Antibody Fv variants against Photobacterium aminopeptidase N

The target was aminopeptidase N from Photobacterium, or possibly a single domain of it. The site consisted of several β-strands and nearby loops, with a mixture of charged and hydrophobic side chains.

Target sequence: MTGIPLYGCRHMDHAARLLEIDGPDFDYDNFAVVAETLLQQLGMTVVEKEANADLHVWLVDFEGCRMLLKGEHYSGQMWLEGLDSEAEETMRFLAGLLGKG

Starting Fv: VH: QVQLVQSGAEVKKPGASVKVSCKASGYQSIISSINWVRQATGQGLEWMGWILMIDGYTGYAQKFQGRVTMTRNTSISTAYMELSSLRSEDTAVYYCARGSEEDDSNYFAYWGQGTTVTVSS VL: QSVLTQPPSVSAAPGQKVTISCSGSSSNIGRFGVSWYQQLPGTAPKLLIYDNNKRPSGIPDRFSGSKSGTSATLGITGLQTGDEADYYCGTLDKSLGSGAVFGGGTKLTVL

Binder residues are labelled HC (heavy chain) or LC (light chain), and those with neither label belong to the target. Numbering is sequential along each chain and follows no antibody scheme. However plausible they seem, all structures and binding effects described here were computed, and none was measured.

In the starting model, CDR-H1 lay along target Glu48 to Asn52, while CDR-H2 covered Leu55 and Val57 and reached Lys70. The light chain met the target loop carrying Tyr28 and Asp29. Each step made one change to the parent sequence, meaning the best design up to that point, and was judged against it.

Step 1. LC p.Arg31Tyr, in CDR-L1, was predicted to be neutral and was not kept. The arginine had formed a salt bridge with target Asp29, whereas the tyrosine rested against Tyr28. HC Ile54 also gained a contact with Leu68. Aromatic packing may have roughly made up for the lost charge pair.

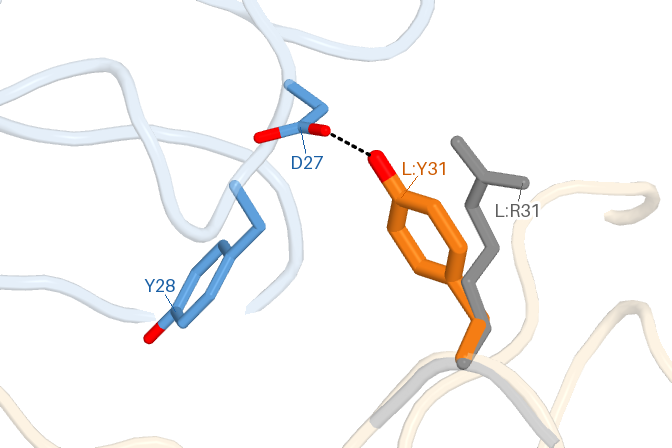
LC p.Arg31Tyr near target Asp27 and Tyr28, with the old binder laid onto the new pose, the old side chain gray, the new one orange and target residues blue. In every panel, a dashed line is a polar contact in that particular model; the discussion ignores those that don't recur across predictions.

Step 2. HC p.Ile30His, in CDR-H1, was also predicted to be neutral, leaving the parent sequence as it was. The isoleucine had touched target Leu59 and hydrogen-bonded to Glu48 through its backbone, but the histidine made no consistent contact. New packing of HC Ile54 and HC Asp55 against Leu68 may have offset the loss.

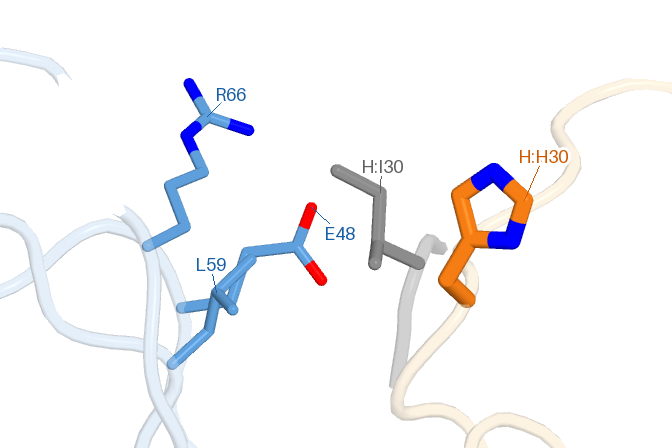
HC p.Ile30His with target Glu48, Leu59 and Arg66.

Step 3. HC p.Tyr57Arg, in CDR-H2, was predicted to be beneficial and entered the parent sequence. The tyrosine had lain against target Leu55. The arginine instead formed a salt bridge with Glu81, although it also came close to the like-charged Lys70. Elsewhere, HC Trp50 gained packing with Asp54, HC Ile54 moved from Leu83 to Leu68, and HC Asp104 hydrogen-bonded to Trp58, while HC Asn35 lost its bond to Asn52. A positive side chain plausibly suited a spot where two acids, target Glu81 and HC Asp55, lay close together.

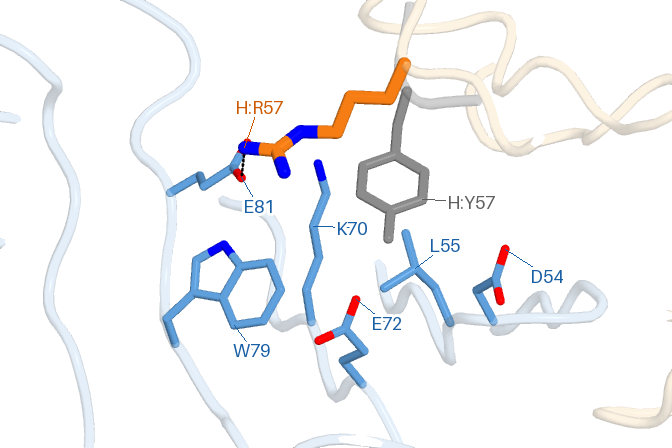
HC p.Tyr57Arg among target residues including Leu55, Lys70 and Glu81.

Step 4. In CDR-L3, LC p.Ser98Gly was predicted to be deleterious, so the serine stayed. It had hydrogen-bonded to target Asp54 and, through its backbone, to Tyr74, whereas the glycine only grazed Ala53 and Tyr74. Those bonds may have mattered in this particular parent sequence.

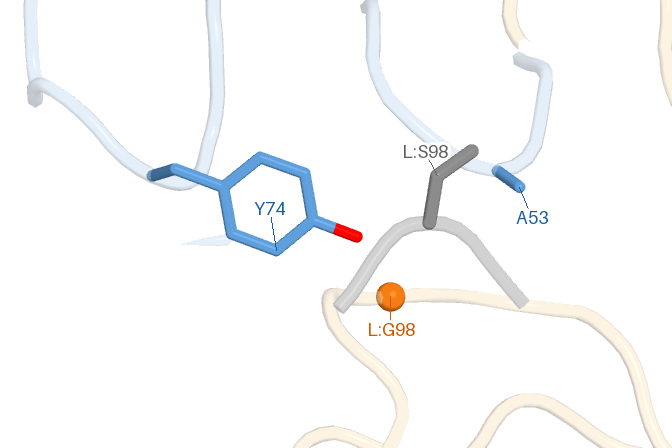
LC p.Ser98Gly near target Ala53 and Tyr74, with the old binder laid onto the new pose.

Step 5. HC p.Ser29Lys, in CDR-H1, was predicted to be beneficial and was carried forward. The serine had offered a hydrogen bond to target Glu48. The longer lysine lay along Glu48, bonded to the backbone of Lys49 and formed a salt bridge with Glu50. The backbones of HC Ile30 and HC Ile31 gained bonds to Glu48 relative to the parent sequence, and HC Asp104 came against Glu50. In exchange, HC Tyr27 lost a bond to Glu48, and HC Ile31 lost packing with Glu48 and Lys49. Both the reach and the charge of lysine probably suited this strand, with its two glutamates.

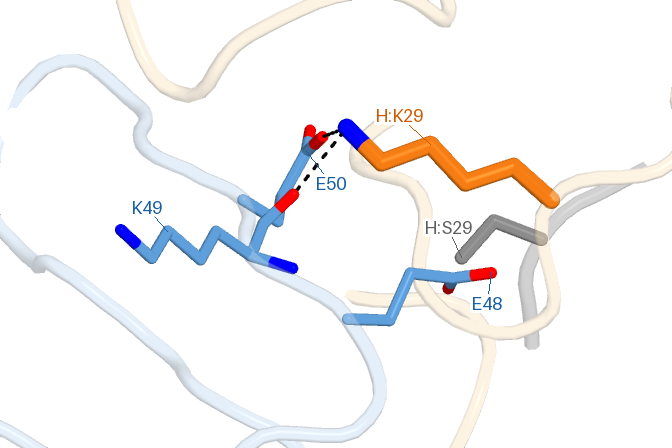
HC p.Ser29Lys beside target Glu48, Lys49 and Glu50.

Step 6. LC p.Leu92Glu, in CDR-L3, was predicted to be strongly deleterious and was discarded. The leucine had nestled against target Tyr28 and Ala53. The variant could not be placed reliably on the target, so its contacts were unknown. One tentative explanation was the cost of stripping water from a carboxylate in a largely nonpolar spot.

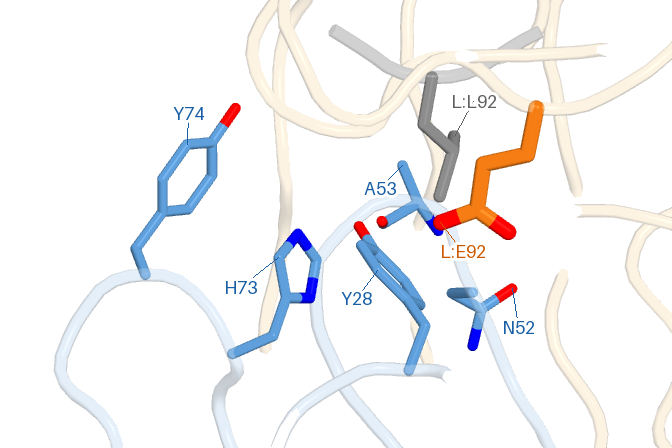
LC p.Leu92Glu with target Tyr28, Asn52, Ala53, His73 and Tyr74.

Step 7. The CDR-H3 change HC p.Asp103Gly was predicted to be beneficial and joined the parent sequence. The aspartate had only brushed target Lys49, but the glycine made a backbone-to-backbone hydrogen bond with Ala51. HC Ile31 gained packing with Glu48, Lys49 and Trp58, while HC Asp104 lost its packing with Lys49 and Glu50. Glycine allows backbone angles that other residues disfavor, which may have let the loop settle against the strand. Removing an acid near an acidic part of the target could also have helped.

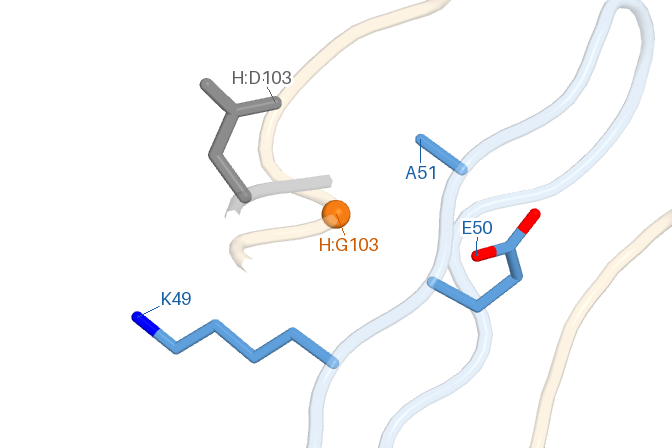
HC p.Asp103Gly beside target Lys49, Glu50 and Ala51.

Step 8. At the next CDR-H3 position, HC p.Asp104Tyr was predicted to be neutral and was not adopted. A salt bridge with target Lys49 gave way to a hydrogen bond with the same residue, plus packing against it and Ala32. The bond between HC Gly103 and Ala51 disappeared. The gains and losses appeared to cancel.

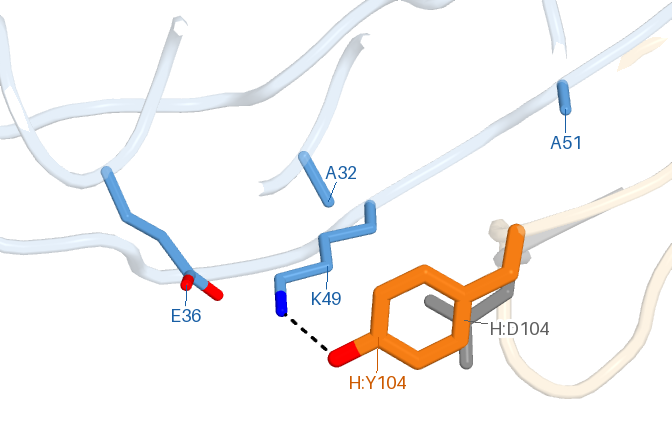
HC p.Asp104Tyr with target Ala32, Glu36, Lys49 and Ala51.

Step 9. HC p.Ile30Thr, in CDR-H1, was predicted to be neutral, and the isoleucine remained. The threonine kept the backbone bond to target Glu48 and traded packing against Glu48 and Leu59 for a further hydrogen bond to Glu48. LC Ser98 lost its packing with Tyr74. Together with step 2, this suggested that the position depended little on any one side chain.

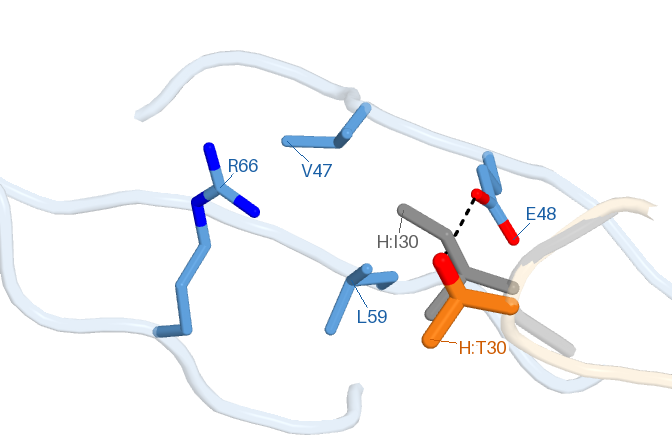
HC p.Ile30Thr near target Val47, Glu48, Leu59 and Arg66.

Step 10. HC p.Ser33Arg, also in CDR-H1, was predicted to be strongly deleterious and was dropped. The serine had hydrogen-bonded to target Glu50 and Asn52, with an additional backbone bond to Glu50. The arginine pressed against both residues, formed a salt bridge with Glu50 and bonded to the backbone of Leu55. Around it, HC Lys29 switched its salt bridge from Glu50 to Glu48, HC Ile31 lost Lys49 and Trp58, and HC Ser105 gained bonds to Glu50 and Ala51. Despite the new contacts, the bulky arginine seemed to upset a close-fitting network and to take a partner that HC Lys29 already used.

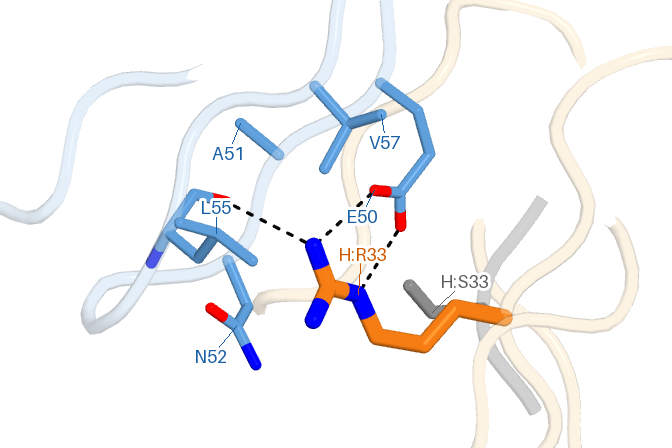
HC p.Ser33Arg with target Glu50, Ala51, Asn52, Leu55 and Val57.

Step 11. Made again in the current parent sequence, LC p.Ser98Gly was this time predicted to be neutral, and it was not kept. The CDR-L3 serine had bonded to target Asp54 and leaned on Tyr74, while the glycine retained only a faint contact with Tyr74. Unlike in step 4, there was no backbone bond to Tyr74 to lose, which might account for the different outcome.

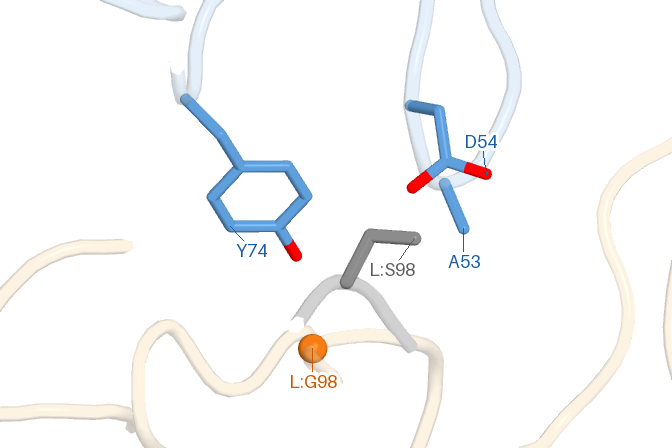
LC p.Ser98Gly with target Ala53, Asp54 and Tyr74.

Step 12. In CDR-H2, HC p.Arg57Lys was predicted to be neutral, so the arginine was retained. The lysine lacked its salt bridge with target Glu81 and scarcely reached Lys70, to which the arginine had been close. The benefit in step 3 therefore may have come from positive charge in the area, or from removing the tyrosine, more than from one particular salt bridge.

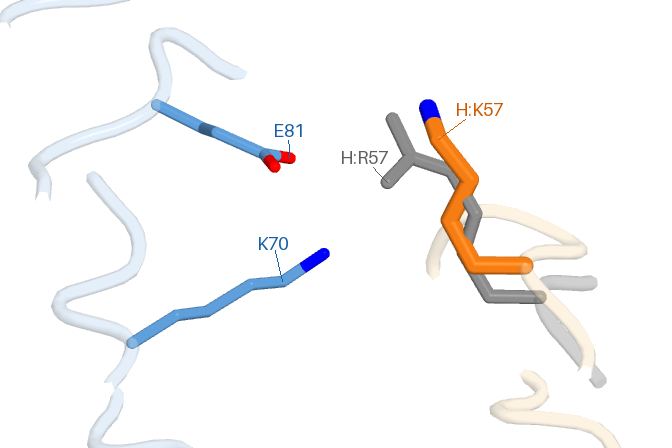
HC p.Arg57Lys near target Lys70 and Glu81.

Step 13. HC p.Ile31Trp, in CDR-H1, was predicted to be strongly deleterious and was rejected. The isoleucine had bonded to target Glu48 through its backbone and fitted across two strands, Glu48 to Glu50 and Val57 to Leu59. The variant was modelled in a different pose, with the tryptophan against Leu18, Glu20 and Trp79. The indole ring was probably too large for the original niche.

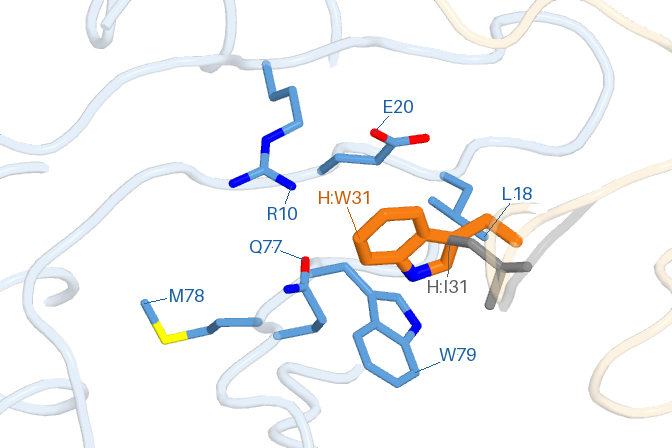
HC p.Ile31Trp near target Leu18, Glu20 and Trp79, with the old binder laid onto the new pose.

Step 14. The CDR-H2 change HC p.Leu52Tyr was predicted to be strongly deleterious and went no further. The leucine had packed against target Val57, which the tyrosine hardly touched. HC Ser33 lost its backbone bond to Glu50 and its bond to Asn52, and the contact of HC Trp47 with Ala53 was replaced by one from LC Phe32. A longer, rigid side chain apparently fitted poorly and disturbed its neighbors.

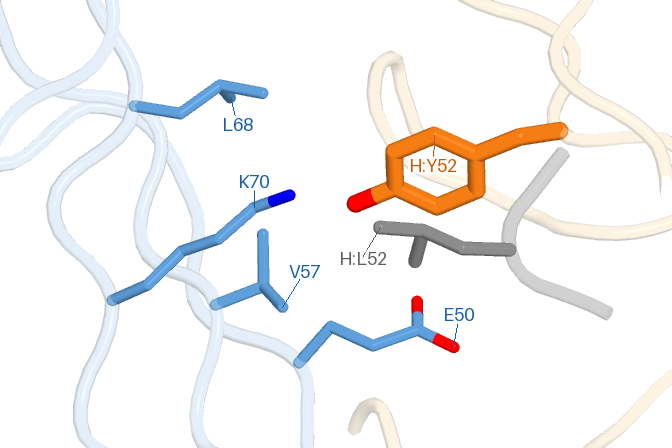
HC p.Leu52Tyr with target Glu50, Val57, Leu68 and Lys70.

Step 15. LC p.Ser98Ile, in CDR-L3, was predicted to be neutral, and the parent sequence stood. The serine's bond to target Asp54 and its packing with Tyr74 were lost, and the isoleucine found no lasting partner. As in step 11, those contacts appeared dispensable in this background.

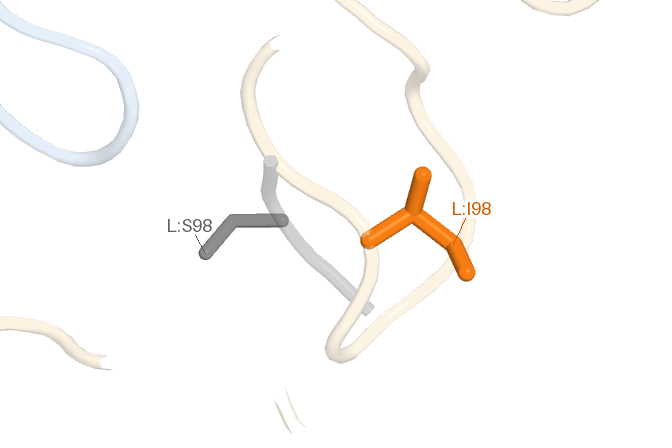
LC p.Ser98Ile, with the old binder laid onto the new pose and no target residue close enough to be drawn.

Step 16. HC p.Asp55Thr, in CDR-H2, was predicted to be strongly deleterious and was not taken up. The aspartate had formed a salt bridge with target Lys70, despite lying near the like-charged Glu81. The threonine made only glancing contacts with Leu68, Glu81 and Leu83. HC Ile54 also lost Leu68 and HC Asp104 lost its salt bridge with Lys49, although HC Asn106 gained a bond to the backbone of Ala53. Pairing with Lys70 was probably worth more than relief from the repulsion of Glu81.

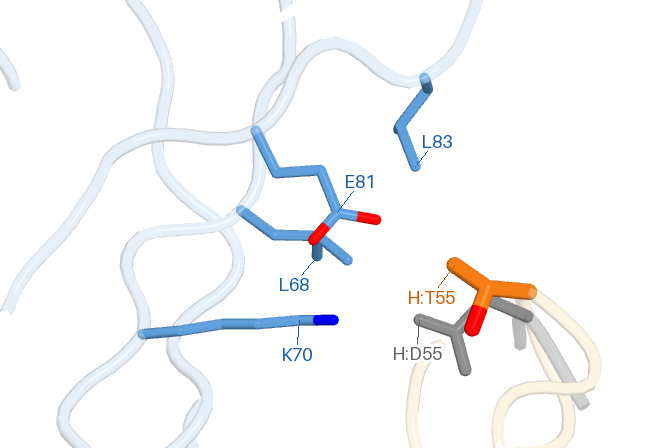
HC p.Asp55Thr with target Leu68, Lys70, Glu81 and Leu83.

The best design overall was the parent sequence established in step 7, carrying HC p.Ser29Lys, HC p.Tyr57Arg and HC p.Asp103Gly. Together these changes were predicted to be strongly beneficial relative to the start, and the interface was modelled with confidence.

Final Fv: VH: QVQLVQSGAEVKKPGASVKVSCKASGYQKIISSINWVRQATGQGLEWMGWILMIDGRTGYAQKFQGRVTMTRNTSISTAYMELSSLRSEDTAVYYCARGSEEGDSNYFAYWGQGTTVTVSS VL: QSVLTQPPSVSAAPGQKVTISCSGSSSNIGRFGVSWYQQLPGTAPKLLIYDNNKRPSGIPDRFSGSKSGTSATLGITGLQTGDEADYYCGTLDKSLGSGAVFGGGTKLTVL

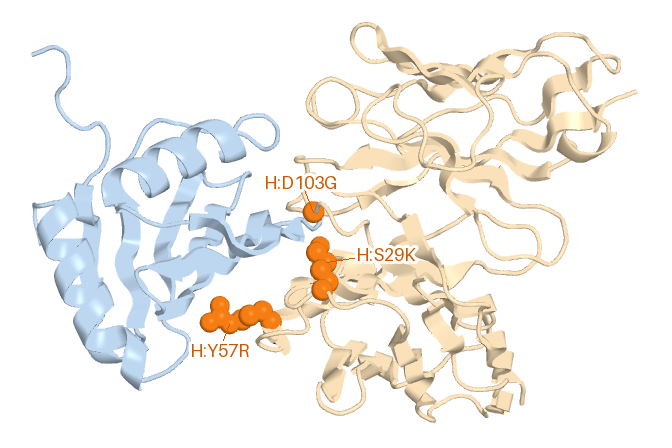
The whole final complex, with the target pale blue, the binder pale orange and the side chains that differ from the start as orange spheres.

Against this target, the predictions favored a close fit along the strand that begins around Glu48, flanked by complementary charges. They preferred medium-sized aliphatic side chains at three places: HC Ile31 across the two strands, HC Leu52 on Val57, and LC Leu92 on Tyr28 and Ala53. They also favored a small polar serine at HC position 33, facing Glu50 and Asn52, and glycine at HC position 103, beside Ala51. The preferred charges were lysine at HC position 29 for Glu50, aspartate at HC position 55 for Lys70, and arginine or lysine at HC position 57.

HC positions 30 and 104 and LC position 31 tolerated the changes tried, as did LC position 98 in the final background. The predictions argued against large side chains at HC positions 31, 33 and 52, against an acid at LC position 92, and against giving up the acid at HC position 55.